The site on Stage V sporulation protein G from Eubacteriales posed a problem of mixed chemistry. Nonpolar side chains on its strands (Val26, Ile28, Phe71) and a helix (Val77, Tyr81) lay among charged ones (Lys69, Glu76, Glu80), so a binder had to cover greasy surface without stranding a charge. No binding was measured here: every structure and outcome was computed.

Target sequence: MILNKITTVEATTTDGKRMVEGTDYVIILSDRSLCGTYRGITKKSALMFEVPVKGENIRFNIMPNSVKKIFEATIEVKQEYMNAPEQEESTHDN

Starting nanobody: QVQLVETGGGLVQPGGSLRLSCTASGFELVLKRVTWYRQAPGKQRELVAVIGPLNGPTNYTDSVRGRFTISRDNTKNMVYLQMNSLKPEDTAVYYCNVKNDDSWGQGTQVTVSS

Modelled complex:
């Protein structure tokens, strides 16, 4: 018989809800706020997100200790930043 | 219940400045489009400025464009209206709102007078 111990890590929002891969979140940092689709946790414990830019998904990582607050995105946020035509939110990093 | 509180109003001379604040209890302003309205005595409430969820964008009614600036601090759950070059025509009660017109706070009085 072999015993295996499995330890899992999961992320929660500021209001205590488990974060779900494929769900969109608003991330509040000290100097800005971001919106993206959650894709899980890296080996180095960073939160992975994706945002669509000109039909492509751009991945970015956020360290949990930089997050001031995080909440599930509302329909109002999604309409402004995820579905709007010609969105320029991610062009600043290029 | 959604509750918004407006602060920062007062009496100021023409050409002066005021900064209004909007804070919320029970929800996060970062998730909402926030609009400042004003209502002068005997007039209908009018739109002054709007800021979209997250980081914006912003827009203004023509009479305040270039003089007023709407902004937000999402870490503090606050929205601001910086009012510069104030005129007597800006005298009104100012309200912030995230819904249609049935859920208004008490507002904050701005009076611009010599």
């Amino acid at each position: 018989m072999i015993l295996n111990k499995i330890t899992t890590v999961e992320a929660t929002t500021t209001d205590g809800k488990r974060m779900v891969e494929g769900t969109d979140y608003v991330i509040i940092l000290s100097d800005r706020s971001l919106c993206g689709t959650y894709r899980g946790i890296t080996k180095k414990s960073a939160l992975m997100f994706e945002v669509p830019v000109k039909g492509e998904n751009i991945r970015f990582n956020i360290m949990p200790n930089s997050v001031k607050k995080i909440f599930e995105a509302t329909i109002e946020v999604k309409q402004e930043y995820m579905n709007a035509p010609e969105q320029e939110e991610s062009t600043h990093d290029n | 219940q959604v509750q918004l509180v407006e602060t920062g109003g007062g009496l100021v001379q023409p050409g002066g400045s005021l900064r209004l604040s909007c804070t919320a209890s029970g929800f996060e302003l970062v998730l909402k489009r926030v609009t400042w309205y004003r209502q002068a005595p005997g007039k209908q409430r009018e739109l002054v400025a709007v800021i979209g969820p997250l980081n914006g964008p912003t827009n203004y009614t023509d009479s305040v464009r270039g003089r007023f600036t709407i902004s937000r601090d999402n870490t503090k759950n606050m929205v601001y209206l910086q009012m510069n070059s104030l005129k007597p025509e800006d005298t009104a009660v100012y309200y912030c709102n995230v819904k249609n017109d049935d859920s208004w706070g008490q507002g904050t009085q701005v009076t611009v007078s010599s």

Numbering runs sequentially along each chain, not by an antibody scheme. In the starting model, the binder's CDR1 loop laid Val30 and Leu31 on the target's Val26 and paired Glu28 with its Lys69. In CDR2, Pro53 met the helix, while Leu54 reached both helix and strands. This design was the first lead, and every edit was made in the binder.

## Step 1: positions 53 and 57

Changing proline 53 to leucine and proline 57 to arginine compromised predicted affinity. Leu53 kept proline's packing against the target's Glu76, Val77 and Glu80, and Arg57 reached its Pro85. However, backbone hydrogen bonds to the target's Tyr81, Thr74 and Glu76 disappeared, which may have outweighed the added packing.

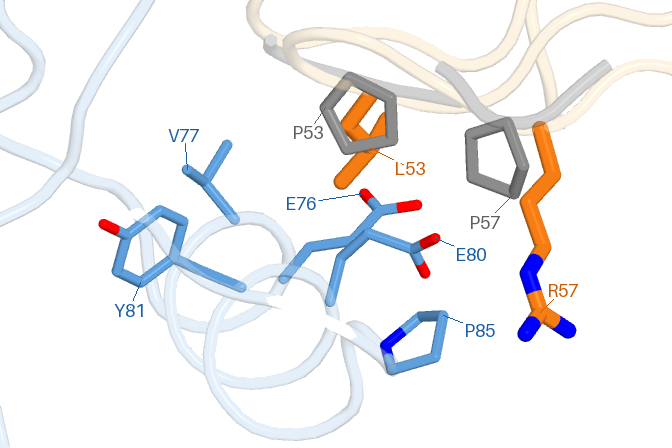
Proline 53 to leucine and proline 57 to arginine near target Glu76, Val77, Glu80 and Pro85, with old side chains gray, new ones orange and target residues blue. Throughout, dashed lines are the polar contacts of just the one model drawn; the text follows the consensus of the predictions, so the two can differ.

## Step 2: positions 30, 31 and 56

Engineered into the current lead, valine 30 to glutamate, leucine 31 to arginine and glycine 56 to serine greatly loosened predicted binding. No reliable pose emerged. Val30 and Leu31 had both covered the target's Val26, where charged replacements would probably be costly to bury.

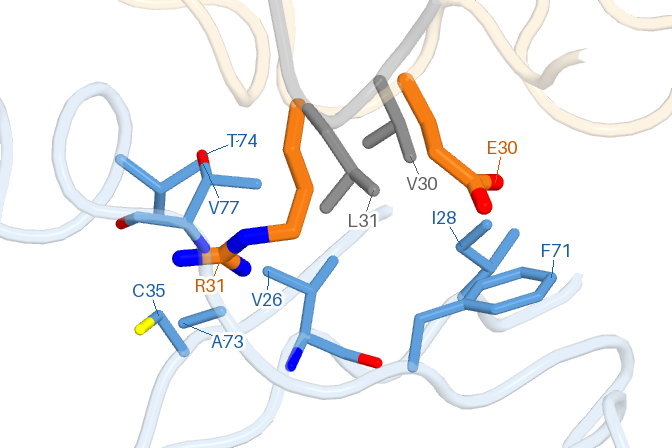
Valine 30 to glutamate and leucine 31 to arginine, overlaid on the earlier pose near target Val26, Ile28 and Thr74.

## Step 3: positions 31 and 57

With leucine 31 to phenylalanine and proline 57 to arginine, the complex was predicted to be more stable. Leucine had touched the target's Val26 and Thr74; the broader ring also reached Phe71 and Val77, spanning strand and helix. Arg57 found no lasting partner, and the binder's Pro53 lost some helix packing. The ring was therefore the likelier source of the gain, though it was not tested alone. Both edits entered the current lead.

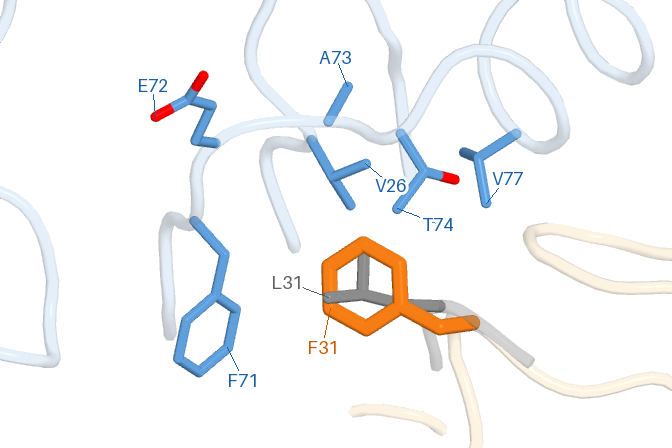
Leucine 31 to phenylalanine among target Val26, Phe71, Thr74 and Val77.

## Step 4: positions 31, 55 and 59

The predicted outcome for phenylalanine 31 to tyrosine, asparagine 55 to tryptophan and asparagine 59 to tyrosine was a large loss. The binder could not be placed with confidence. Tyrosine may have pushed a hydroxyl into nonpolar surroundings, while tryptophan was unlikely to reproduce Asn55's hydrogen bond to the backbone of target Ser33.

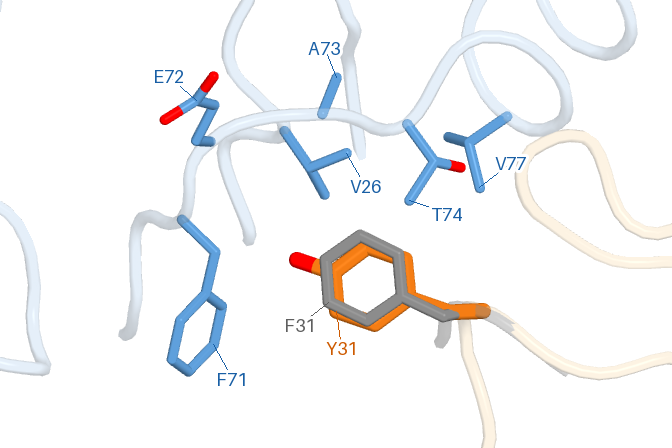
Phenylalanine 31 to tyrosine, overlaid on the earlier pose near target Val26, Phe71 and Val77.

## Step 5: positions 30 and 31

Predicted affinity was severely compromised by valine 30 to isoleucine and phenylalanine 31 to leucine. The pose became uncertain although both residues stayed hydrophobic. Leucine presumably gave up the ring's reach to target Phe71 and Val77, but the starting design had docked with Leu31, so this alone did not explain the result.

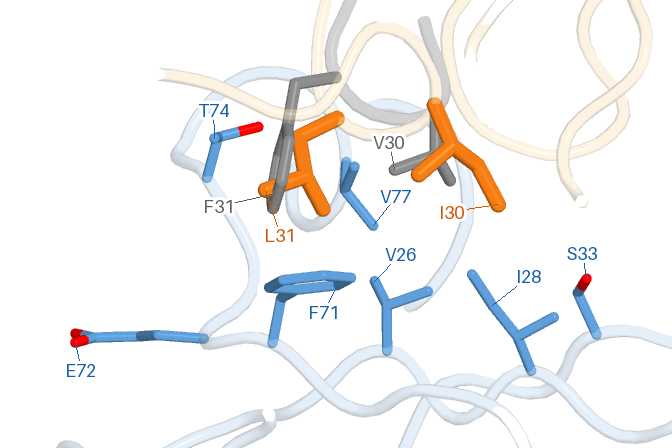
Valine 30 to isoleucine and phenylalanine 31 to leucine near target Val26, Ile28 and Phe71.

## Step 6: positions 53 and 58

Proline 53 to asparagine and threonine 58 to lysine roughly preserved predicted binding. Asn53 rested against the target's Glu80 as proline had, and position 58 stayed off the interface. The binder's Leu54 lost touch with target Val26 at little apparent cost. The current lead was retained.

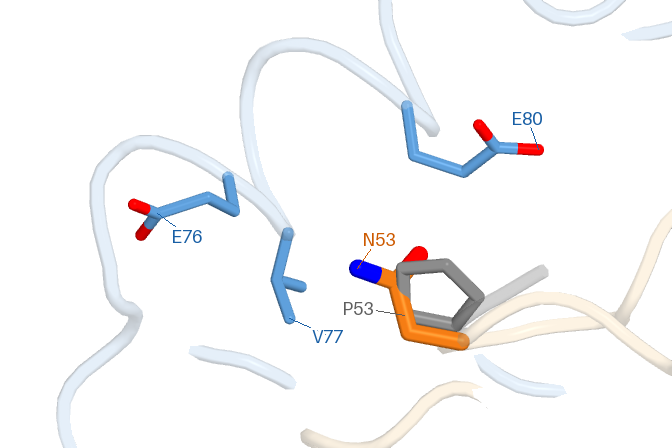
Proline 53 to asparagine beside target Glu76, Val77 and Glu80.

## Step 7: positions 31 and 56

Once the binder acquired phenylalanine 31 to lysine and glycine 56 to aspartate, the modelled complex was far less stable. No dependable pose was found. Lysine offered a charge where the ring had covered target Val26, Phe71 and Val77. Gly56 had no steady contact in the current lead, but its flexibility may also have mattered.

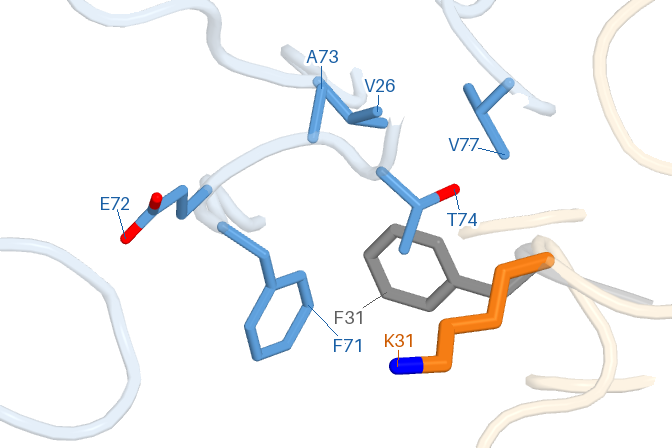
Phenylalanine 31 to lysine, overlaid on the earlier pose near target Val26, Phe71 and Val77.

## Step 8: positions 28, 55 and 57

Against the current lead, glutamate 28 to alanine, asparagine 55 to isoleucine and arginine 57 to asparagine gave a heavy predicted loss. The binder's placement was unresolved. Two polar anchors were removed at once, Glu28's salt bridge with target Lys69 and Asn55's hydrogen bond to target Ser33, so their costs could not be separated.

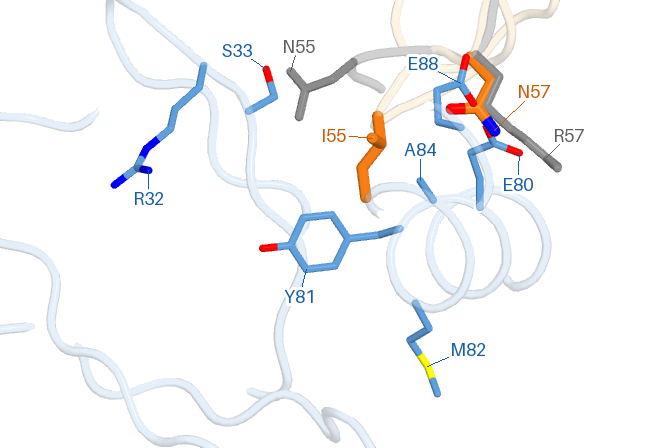
Asparagine 55 to isoleucine and arginine 57 to asparagine, overlaid on the earlier pose near target Ser33, Glu80 and Tyr81.

## Step 9: positions 56, 58 and 59

Glycine 56 to leucine, threonine 58 to aspartate and asparagine 59 to serine lowered predicted affinity. Leu56 gained packing against the target's Glu80, Tyr81 and Ala84, while Asp58 and Ser59 merely grazed its Glu89 and His92. The binder's Asn55, however, lost both its hydrogen bond and its packing with target Ser33. The new helix contact seemed to come at the expense of the strand.

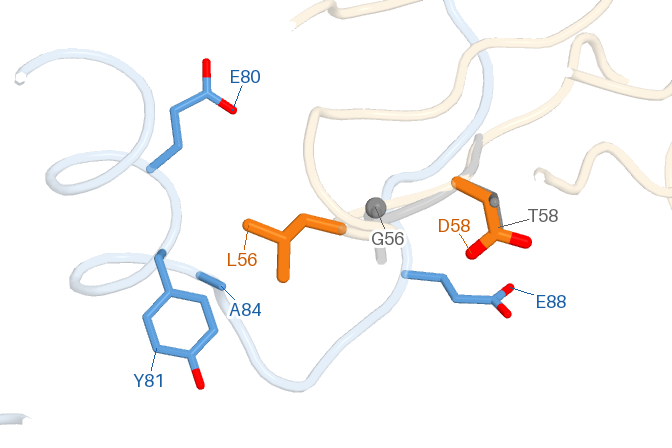
Glycine 56 to leucine and threonine 58 to aspartate near target Glu80, Tyr81 and Ala84, with the old binder overlaid on the new pose.

## Step 10: positions 31, 54 and 56

Introducing phenylalanine 31 to aspartate, leucine 54 to arginine and glycine 56 to lysine sharply loosened predicted binding. No convincing pose remained. Phe31 and Leu54 had shared the target's Val26 and Val77, and charged groups there would probably shed water without compensation.

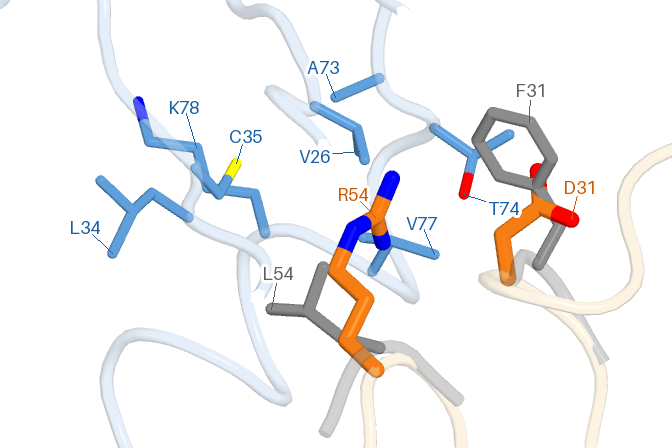
Phenylalanine 31 to aspartate and leucine 54 to arginine, overlaid on the earlier pose near target Val26, Leu34 and Val77.

## Step 11: positions 33, 53 and 101

With arginine 33 to valine, proline 53 to leucine and aspartate 101 to serine, the complex was expected to be more stable. Pro53 had touched only the target's Glu80, whereas Leu53 also covered Glu76 and Val77. Binder positions 33 and 101 made no steady contact before or after, though indirect effects were possible. All three edits joined the current lead, in which Arg57 now formed a salt bridge with target Glu80. Leu53 and Arg57 had fared poorly together in step 1, so their value apparently depended on the surrounding sequence.

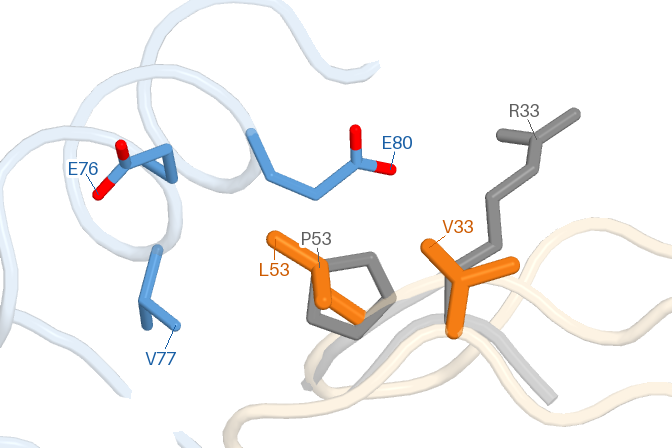
Proline 53 to leucine and arginine 33 to valine, shown with target Glu76, Val77 and Glu80.

## Step 12: positions 28 and 54

The predicted result of glutamate 28 to glutamine and leucine 54 to glycine was a large loss. The model gave no trustworthy pose. Glutamine lacked the charge that had paired with target Lys69, and glycine left no side chain to cover target Ser33, Val77 and Tyr81. Either could have been responsible.

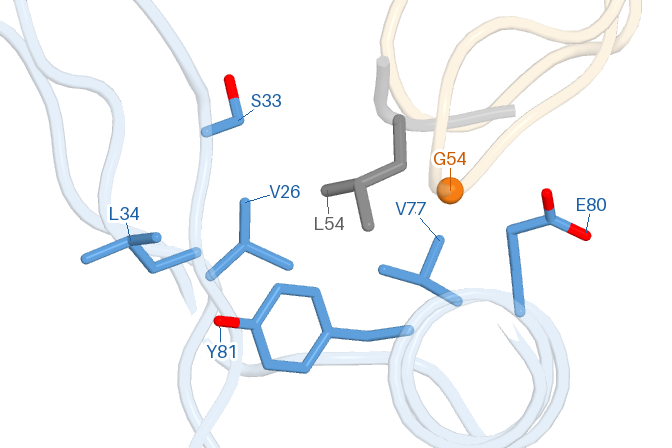
Leucine 54 to glycine, overlaid on the earlier pose near target Ser33, Val77 and Tyr81.

## Step 13: positions 30 and 57

Valine 30 to isoleucine and arginine 57 to glycine badly compromised predicted affinity. Ile30 extended valine's contact with target Ile28 to Val26 and Phe71, but Gly57 surrendered the salt bridge with target Glu80 and the packing against Pro85. Losing arginine was a plausible cause, although Ile30 had also featured in the loss at step 5. Its extra contacts did not establish a better fit.

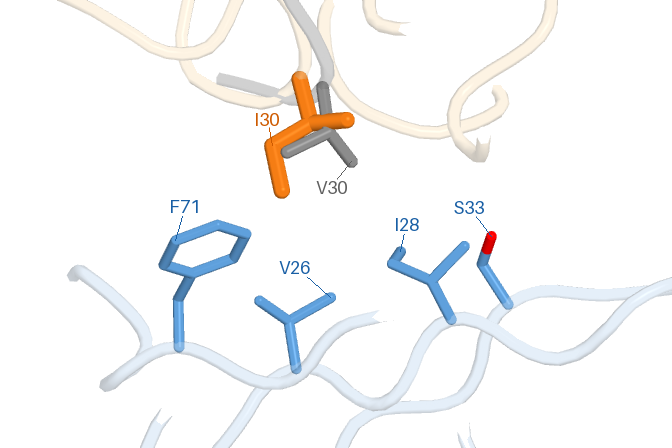
Valine 30 to isoleucine near target Val26, Ile28 and Phe71.

## Step 14: positions 54, 55 and 57

Built into the current lead, leucine 54 to tryptophan, asparagine 55 to threonine and arginine 57 to leucine greatly weakened predicted binding. Docking was inconclusive. Tryptophan may have been too bulky between the target's strand and helix, threonine too short to bond to its Ser33, and leucine could not pair with its Glu80.

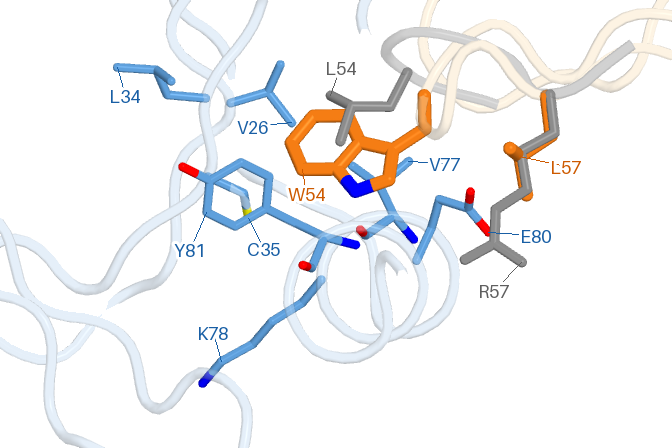
Leucine 54 to tryptophan and arginine 57 to leucine, overlaid on the earlier pose near target Val77, Glu80 and Tyr81.

## Step 15: positions 28, 53 and 55

After glutamate 28 to alanine, leucine 53 to methionine and asparagine 55 to glycine, the modelled complex was much less stable. It lacked a well-defined pose. Methionine was a conservative replacement against the target's helix, so suspicion fell on removing the binder's links to target Lys69 and Ser33, as in step 8.

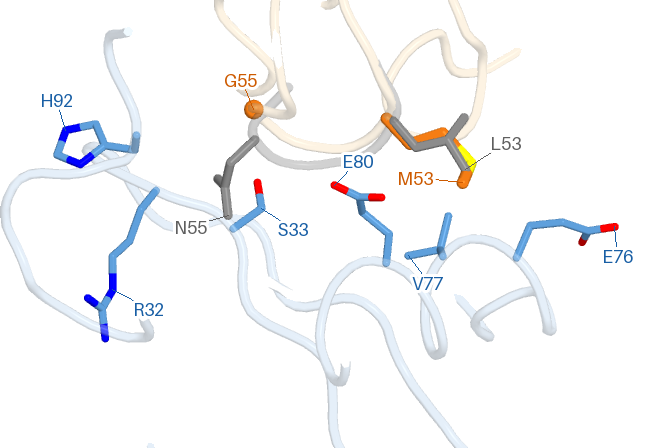
Leucine 53 to methionine and asparagine 55 to glycine, overlaid on the earlier pose near target Ser33, Glu76 and Val77.

## Step 16: positions 28, 54 and 55

Glutamate 28 to threonine, leucine 54 to tryptophan and asparagine 55 to histidine amounted to a steep predicted loss. No pose could be assigned reliably. Threonine could not form the salt bridge with target Lys69, and two rings may have crowded the space beside target Ser33.

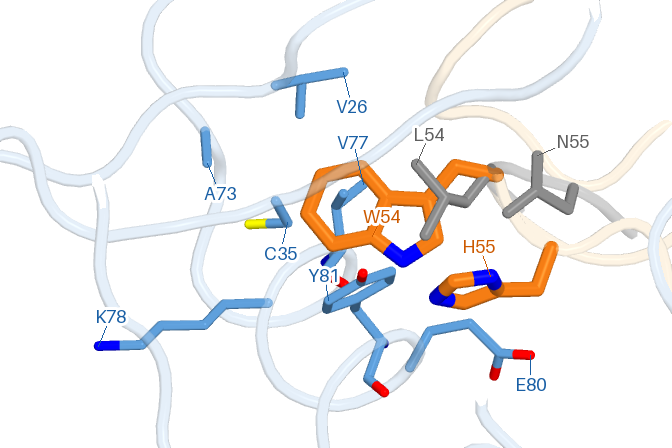
Leucine 54 to tryptophan and asparagine 55 to histidine, overlaid on the earlier pose near target Val26, Val77 and Tyr81.

## What the site favored

The best design was that of step 11, carrying Phe31, Val33, Leu53, Arg57 and Ser101. It was predicted to bind far better than the starting nanobody, with moderate confidence in its interface.

Final sequence: QVQLVETGGGLVQPGGSLRLSCTASGFELVFKVVTWYRQAPGKQRELVAVIGLLNGRTNYTDSVRGRFTISRDNTKNMVYLQMNSLKPEDTAVYYCNVKNSDSWGQGTQVTVSS

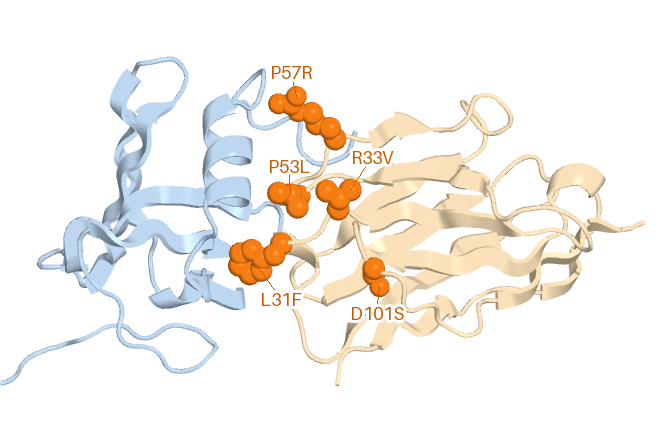
The whole final complex, with the target pale blue, the binder pale orange and side chains that differ from the start as orange spheres.

The predictions favored a hydrophobic center: phenylalanine at binder position 31 against target Val26, Phe71, Thr74 and Val77, valine at 30 on target Ile28, and leucines at 53 and 54 along the helix. Around it they favored matched polar partners, with the binder's Glu28 at target Lys69, Arg57 at target Glu80 and Asn55 at target Ser33. The binder's framework residues Asn74 and Thr75, never edited, added hydrogen bonds to target Ser33 and Lys69.

Because edits always came in groups, these preferences remained inferences. The predictions argued against charge at binder positions 30, 31 and 54, against glycine or tryptophan at 54, and against giving up the polar anchors at 28, 55 and 57, even for additional packing.